Scientist: The target is a tyrosine specific protein phosphatases domain-containing protein from Pirellulaceae, possibly a single domain of it.

Target sequence: MERKHFEVRSAYNAKLFRCDRPWAAISITTEGDFPALSEDNRLELLQLVFADTADPDRTDSFTASQAAELLSFVEQVWDRVEVLLIHCEAGMSRSPGVAAALSQINYGDDGPWGEYDFPNSLVYQRLVDGHQQRCATK

Starting minibinder: SMEEVFEKYLPKLEKLLSKVAPSPGVEDFMQNLRKLFEKYKDDPDKLHARIEKYFDKTFNLTPEQKKEAMDKLKEMIKELKEAEAAQ

This is the structural model for those sequences.
């Protein structure tokens, strides 16, 4: 009731998502092959390309720059949307990692996504760290 | 061995799922499935429950397709349990 609705899905199920209320999407793929999502009531879309790895030394891992971009996007849409759709390919690691981090940032706990077995730890940590850095520079 | 069971069943399951879902989603699911088997190897009931939950989150299968996939996983879990008992 008082929490933002994060809708965490696979790419397959993200294509099927429909919502009568205003929403935004964070779309994550490994190779840039983003699914065609509905545009109905979708106010904003962020598309990111990074692999499902927790190794920060990989060139295709989630970066601090991508974390800053994601956090800025969420700030931009937060008060304009009722639902934030967050998807990756399988919906098991990268997108729950994003949802858990955003829940920690906004509500002080990982929410239901803390019950996932393998949320991506690099994604989680870079978003939490990125938020702390944004707060420290204000 | 666990790896022998994986080699026997995972390609068959991947082939089944690839008929109904895009390849990148199936590949990511299969990677996480290996991790789940490793994490819950000593708790087959919990392993089954976790895998079923993730099936529902990753795929939009018909009840018949889901039953077929879950039946193959049940056979795999049974063989894994038997292989560990025979050590």
């Amino acid at each position: 009731m008082e929490r933002k609705h994060f809708e965490v899905r696979s790419a397959y199920n993200a294509k099927l998502f429909r919502c009568d209320r205003p929403w935004a999407a964070i779309s994550i793929t490994t190779e840039g092959d983003f699914p065609a999502l509905s545009e109905d009531n979708r106010l904003e879309l962020l598309q990111l390309v990074f692999a499902d790895t927790a190794d920060p030394d990989r060139t295709d891992s989630f970066t601090a720059s991508q974390a800053a971009e994601l956090l800025s996007f969420v700030e931009q849409v937060w008060d304009r949307v009722e639902v934030l759709l967050i998807h990756c390919e399988a919906g098991m690691s990268r997108s729950p990692g994003v949802a858990a981090a955003l829940s920690q940032i906004n509500y002080g706990d990982d929410g239901p996504w803390g019950e996932y077995d393998f949320p991506n730890s690099l994604v989680y940590q870079r978003l939490v760290d990125g938020h702390q850095q944004r707060c420290a520079t204000k | 061995s666990m790896e022998e069971v994986f080699e026997k069943y995972l390609p068959k399951l991947e082939k089944l799922l690839s008929k109904v879902a895009p390849s990148p989603g199936v590949e990511d699911f299969m990677q996480n499935l290996r991790k789940l088997f490793e994490k819950y190897k000593d708790d087959p009931d919990k392993l089954h429950a976790r895998i079923e939950k993730y099936f529902d989150k990753t795929f939009n299968l018909t009840p018949e397709q889901k039953k077929e996939a879950m039946d193959k996983l049940k056979e795999m879990i049974k063989e894994l349990k038997e292989a560990e008992a025979a050590q």

Colleague: All structures and binding effects we discuss are predicted by computation, and none is measured.

Scientist: The first candidate is P24A, in the binder's second helix. What happens?

Colleague: Predicted binding is essentially unchanged. Alanine rests against the target's Glu89 as proline does, so the ring seems dispensable. The starting design remains the parent, our best so far.

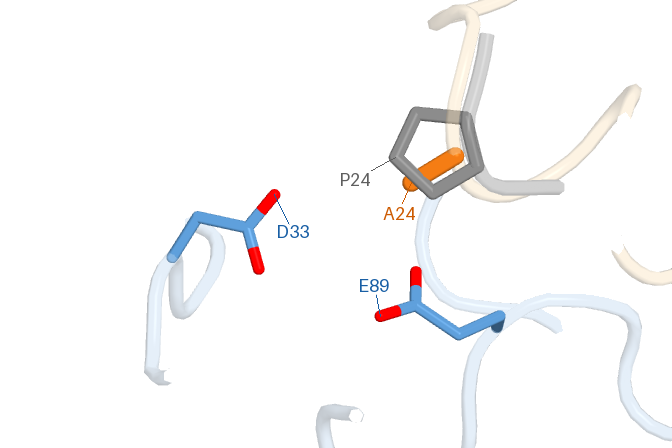
P24A beside the target's Asp33 and Glu89, with the old side chain gray, the new one orange and target residues blue. These views use one predicted model apiece and draw its polar contacts as dashes; a bond that most other predictions lack is treated as absent in the text.

Scientist: What about Y40L, further along that helix?

Colleague: The calculation strongly disfavors it and finds no reliable bound arrangement. Tyr40 lies against the target's Asp117 and hydrogen-bonds to it. Leucine has no hydroxyl to offer that carboxylate, which may explain the loss.

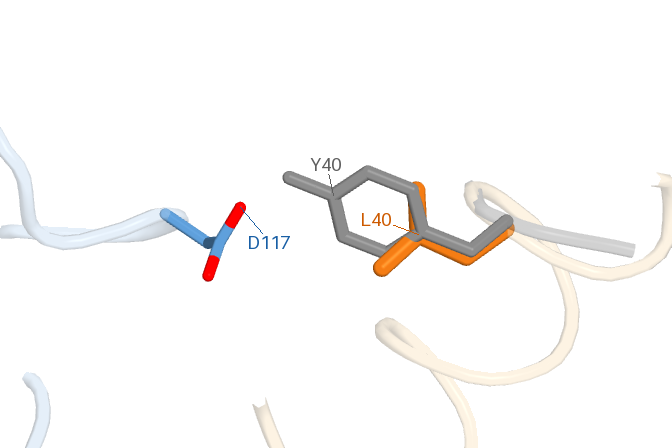
Y40L overlaid on the parent's pose, with the target's Asp117.

Scientist: And L36N, one turn back?

Colleague: Predicted binding is much weaker, with no dependable pose. Leu36 nestles against the target's Asp117 and Phe118, and polar asparagine is probably a poor partner for the aromatic ring.

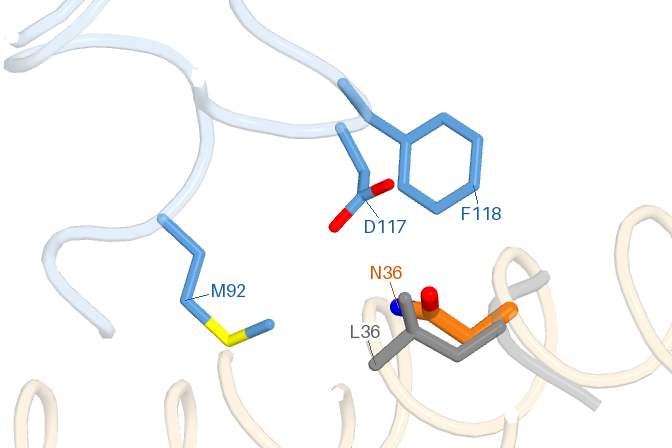
L36N overlaid on the parent's pose, with the target's Met92, Asp117 and Phe118.

Scientist: How does F59H fare, in the loop after the third helix?

Colleague: The predicted effect is strongly negative, and the binder's placement becomes uncertain. Phe59 only grazes the target's Asn13, so its contacts don't explain this. It might support the binder's own fold.

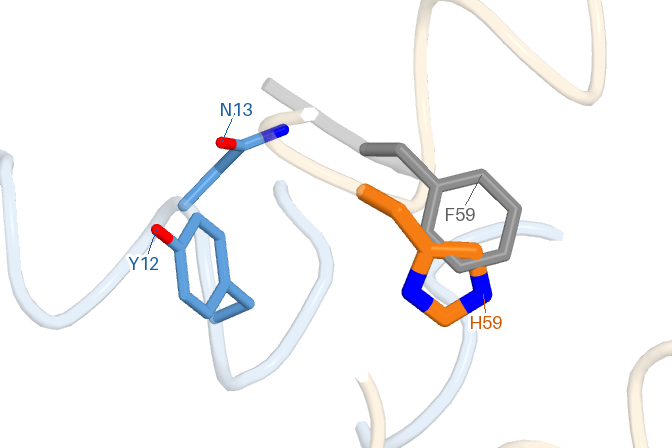
F59H near the target's Tyr12 and Asn13.

Scientist: Back in the second helix, what does F29I do?

Colleague: It sharply reduces predicted binding, leaving no convincing complex. Phe29 presses on the target's Met92, and aromatic rings pair well with methionine. Isoleucine is also hydrophobic, but perhaps too short or differently shaped to fill that space.

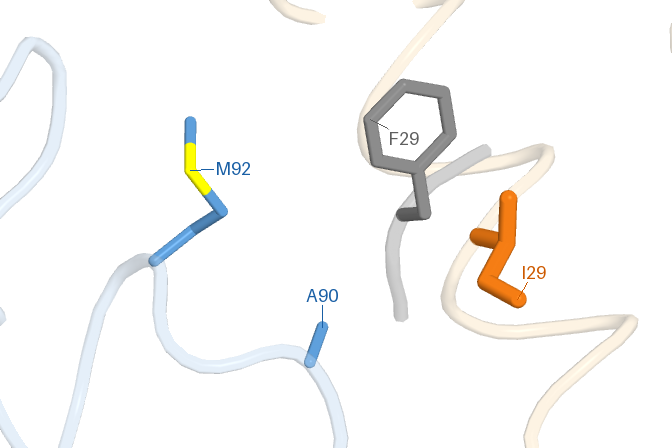
F29I with the target's Ala90 and Met92.

Scientist: What about R50F, in the third helix?

Colleague: It is heavily disfavored by the calculation, which cannot settle on a pose. Arg50 forms a salt bridge with the target's Asp117 and a hydrogen bond to the backbone of its Glu115. A phenyl ring can supply neither.

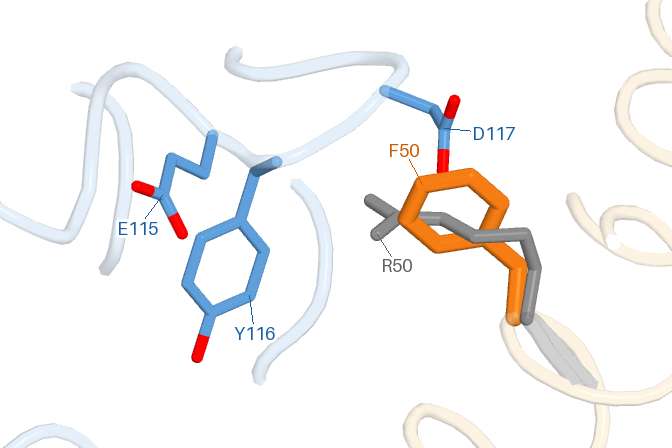
R50F overlaid on the parent's pose, with the target's Glu115, Tyr116 and Asp117.

Scientist: And K35R, in the second helix?

Colleague: Predicted binding is improved, and this becomes the parent. Like lysine, arginine leans on the target's Phe118, though its flat guanidinium may suit the ring better. The binder's Asp28 also moves away from the like charge of the target's Glu89, while losing touch with Ala90.

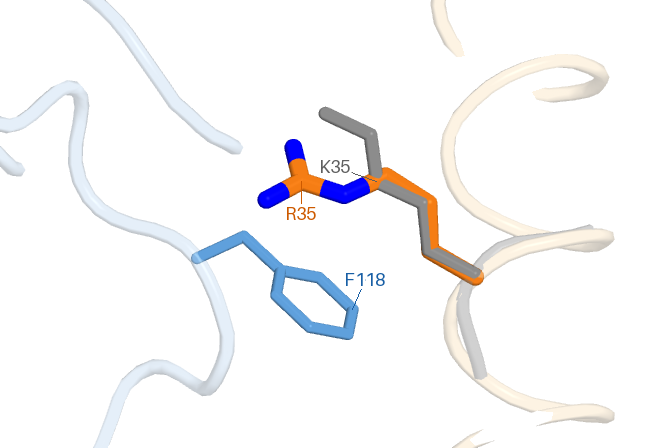
K35R beside the target's Phe118.

Scientist: How does R35F+K39F compare with that?

Colleague: Predicted binding is far weaker, and no trustworthy pose emerges. Both original residues touch the target's Phe118, and Lys39 also forms a salt bridge with Asp117. Removing positive charge near that aspartate is a plausible cause, but the pair doesn't separate the swaps' effects.

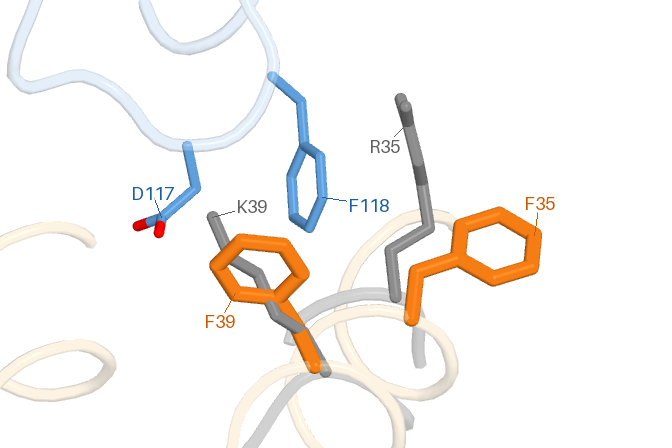
R35F+K39F overlaid on the parent's pose, with the target's Asp117 and Phe118.

Scientist: What happens with Y54A, in the third helix?

Colleague: Predicted binding stays about the same, so the parent stands. Tyr54 touches the target's Met92, Tyr116 and Asp117, hydrogen-bonding to that aspartate's side chain and backbone. Alanine keeps only the Met92 contact. The contacts don't explain this tolerance, a reminder that a well-connected residue need not be essential.

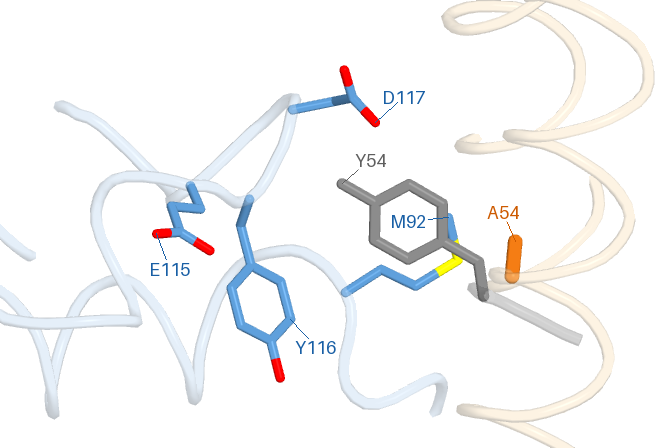
Y54A with the target's Met92, Glu115, Tyr116 and Asp117.

Scientist: And G25I, early in the second helix?

Colleague: Predicted binding is much stronger, making this the new parent. Glycine hardly reaches the target's Glu89 and Ala90, whereas isoleucine packs against Ala11, Tyr12 and Glu89, probably filling an empty space with nonpolar surface. The binder's Asp28 regains Ala90 and hydrogen-bonds to its backbone, although it nears Glu89 again, and the binder's Pro22 leaves Tyr12.

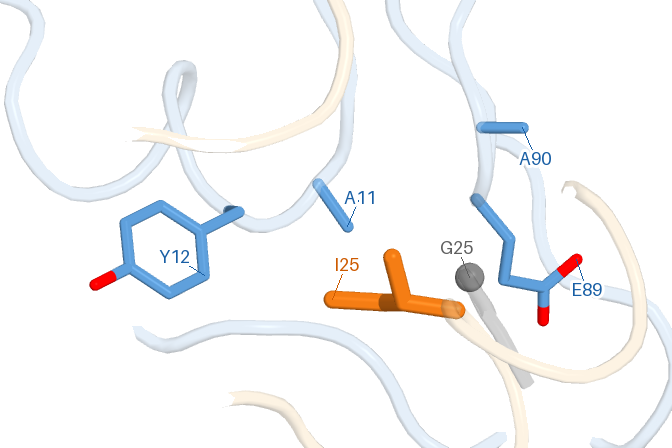
G25I among the target's Ala11, Tyr12, Glu89 and Ala90.

Scientist: What does N32Q do, midway along that helix?

Colleague: The predicted effect is neutral, and the swap isn't kept. Glutamine preserves the packing on the target's Met92 and adds a hydrogen bond to Asp52. That bond may only replace ones to water.

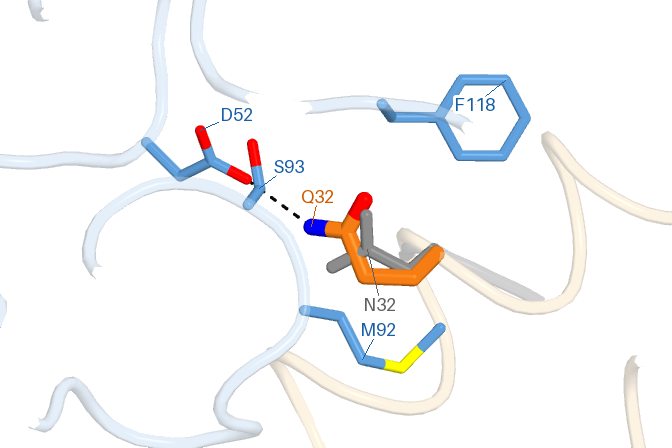
N32Q with the target's Asp52, Met92, Ser93 and Phe118.

Scientist: How about P24Q+R50W?

Colleague: Predicted binding is reduced. Gln24 still touches the target's Glu89 and gains a hydrogen bond to Glu31. Trp50 lies on the target's Tyr116 but gives up arginine's bonds to Glu115 and Asp117, and the binder's Leu36, Lys39 and Tyr40 also lose interactions with Asp117. Its Arg35 picks up the target's Asp52 and Ser93, and its Leu36 reaches Met92, apparently without compensating. Given R50F, I suspect the missing arginine, though neither swap is isolated here.

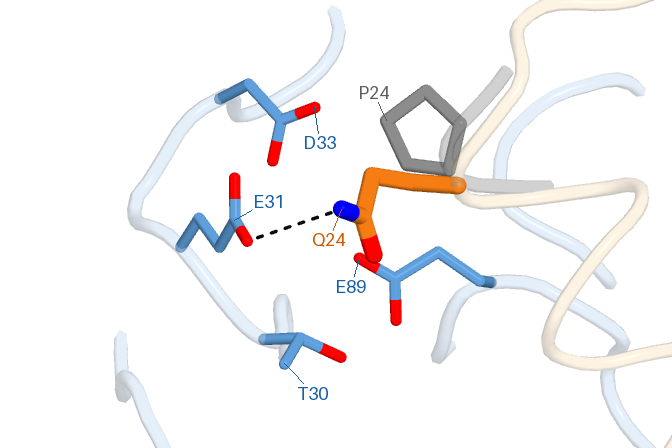
P24Q with the target's Thr30, Glu31, Asp33 and Glu89.

Scientist: And M76A, in the fourth helix?

Colleague: It makes little difference to predicted binding. Neither methionine nor alanine has a lasting contact with the target here, and the parent stays.

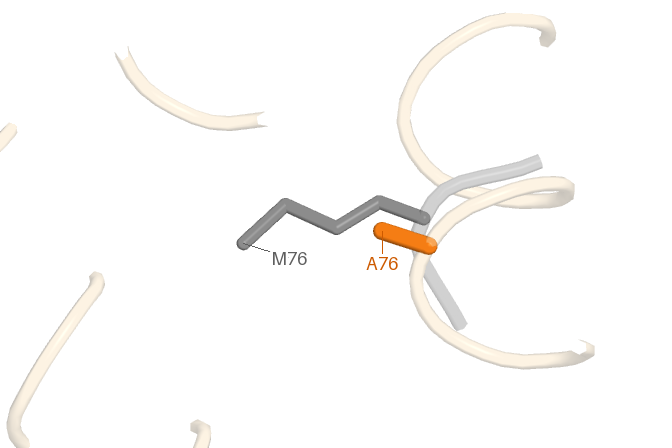
M76A, with no target residue close enough to draw.

Scientist: What about P11A+P44L, in the first and third helices?

Colleague: The calculation favors the pair, which becomes the parent. Neither position steadily touches the target, before or after, but the binder's Arg35 gains a salt bridge to the target's Asp52. Proline lacks the backbone NH used in helical hydrogen bonding, so replacing it may steady the scaffold. Neither swap can take the credit alone.

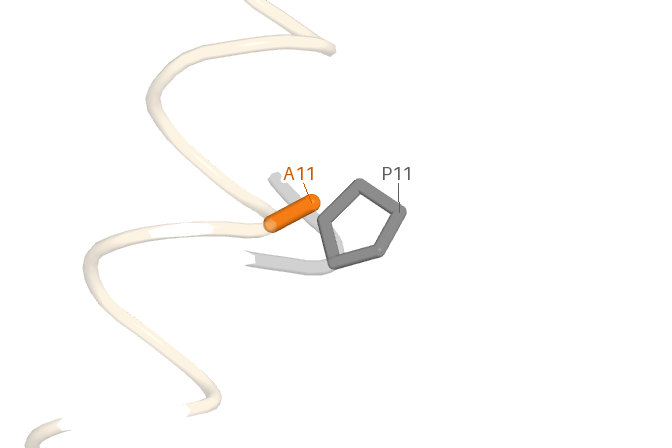
The binder's P11A, with no target residue close enough to draw.

Scientist: How does I25S+K57E do?

Colleague: The predicted effect is strongly negative. Ser25 hydrogen-bonds to the target's Glu89 but abandons Ala11 and Tyr12. Glu57, in the third helix, keeps the backbone bond to the target's Asn13 but loses lysine's packing on Tyr116. The binder's Glu27 also approaches the target's like-charged Glu31, while a similar pairing of the binder's Asp28 with Glu89 eases. Lost nonpolar packing would fit the G25I result, but the charge reversal could matter too.

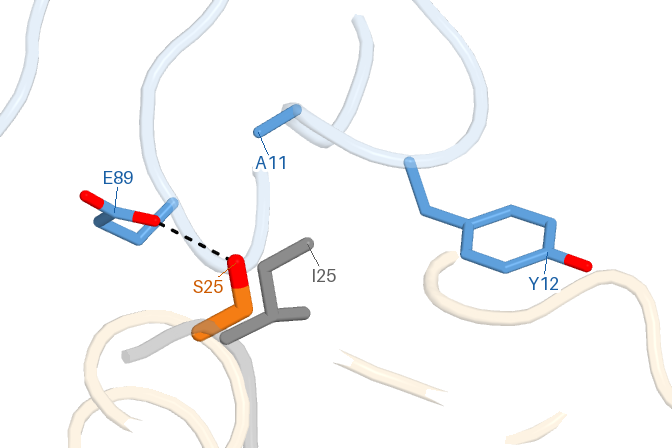
I25S with the target's Ala11, Tyr12 and Glu89.

Scientist: And V20I, at the end of the first helix?

Colleague: Predicted binding holds level. Valine just brushes the target's Tyr12, and the larger isoleucine packs against it, but that is not enough to displace the parent.

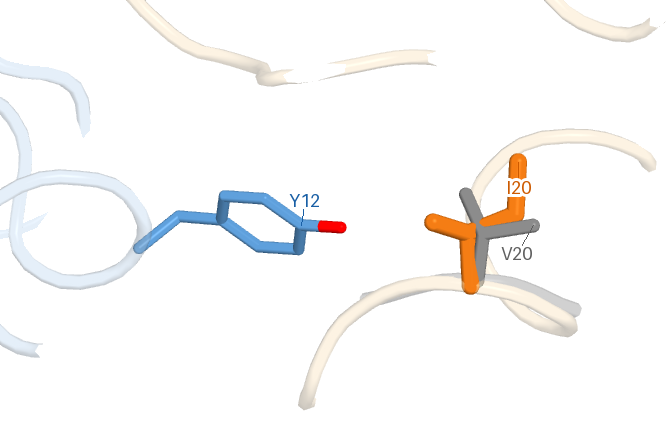
V20I beside the target's Tyr12.

Scientist: What happens with N32Q+K57R?

Colleague: Predicted binding is about unchanged, so neither is carried forward. Gln32 again keeps the target's Met92 and bonds to Asp52. Arg57 retains the target's Asn13 and Tyr116 and adds a salt bridge to Glu115, as do the binder's Arg50 and Lys53. The backbone of the binder's Asn60 also bonds to the target's Tyr12. The new polar links may be too exposed to water to add much.

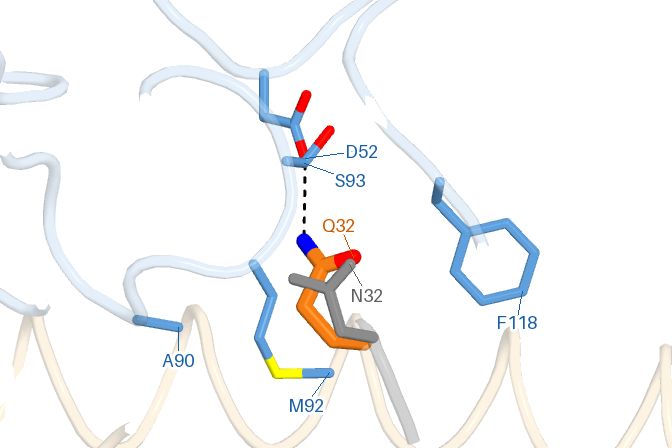
N32Q with the target's Asp52, Ala90, Met92, Ser93 and Phe118.

Scientist: What about K39L, in the second helix?

Colleague: Predicted binding drops steeply. Leucine still rests on the target's Phe118, but lysine's packing and salt bridge with Asp117 are gone. Hydrophobic contact alone seems insufficient here.

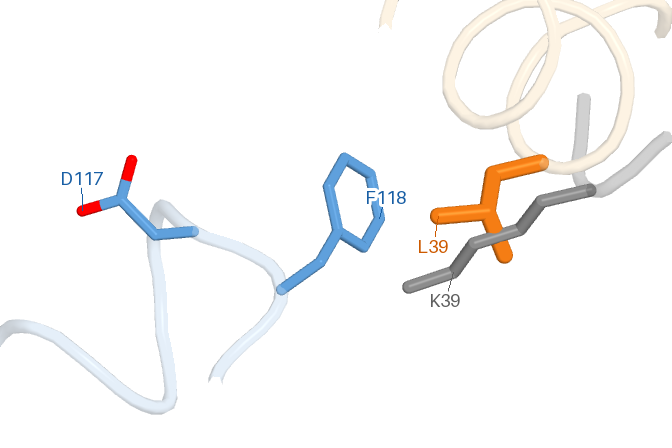
K39L with the target's Asp117 and Phe118.

Scientist: And K39D?

Colleague: It too is strongly disfavored by the calculation. Aspartate scarcely reaches the target's Phe118 and cannot form the bridge to Asp117, while the binder's Arg50 loses its bond to the target's Glu115 backbone. Since neutral leucine is also costly, the missing positive charge is a likelier common cause than repulsion.

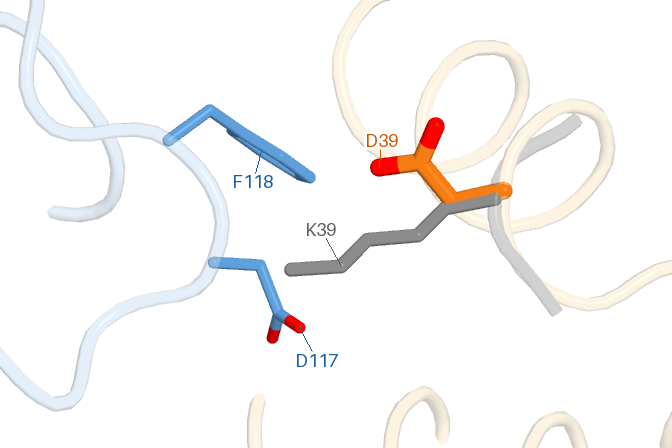
K39D with the target's Asp117 and Phe118.

Scientist: Which design comes out best overall?

Colleague: The one carrying P11A+G25I+K35R+P44L. Its predicted binding is much stronger than the starting design's, and its interface is modelled with confidence.

Final sequence: SMEEVFEKYLAKLEKLLSKVAPSPIVEDFMQNLRRLFEKYKDDLDKLHARIEKYFDKTFNLTPEQKKEAMDKLKEMIKELKEAEAAQ

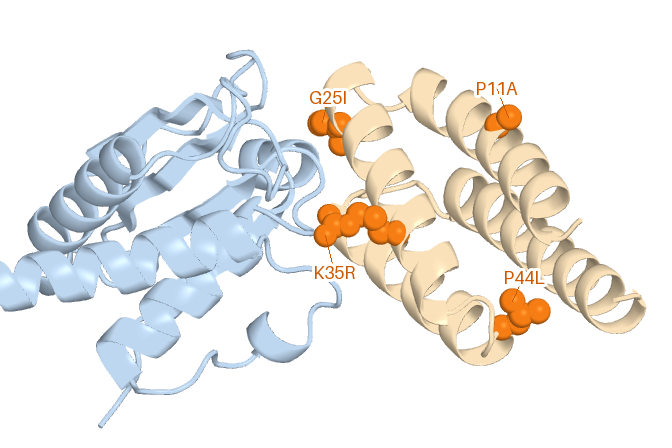
The final complex, with the target pale blue, the binder pale orange and side chains that differ from the start as orange spheres.

Scientist: So what does this target want from a binder?

Colleague: The predictions favor surrounding the target's Asp117 with positive charges and hydrogen-bond donors, supplied by the binder's Lys39, Arg50 and Tyr40. They also favor well-fitted nonpolar side chains: the binder's Ile25 against the target's Ala11 and Tyr12, Phe29 against Met92, and Leu36 against Phe118. Arginine is preferred to lysine at binder position 35, where it ends up touching Phe118 and pairing with Asp52. Away from the interface, they favor keeping Phe59 and replacing Pro11 and Pro44 together.

Alanine is tolerated at binder positions 24, 54 and 76, and extra polar contacts from 32 and 57 bring no clear predicted gain. The calculations argue against hydrophobic replacements for the residues that bond to Asp117 from positions 39, 40 and 50, an acid at 39, a small side chain at 25, isoleucine at 29, and a polar side chain such as asparagine at 36.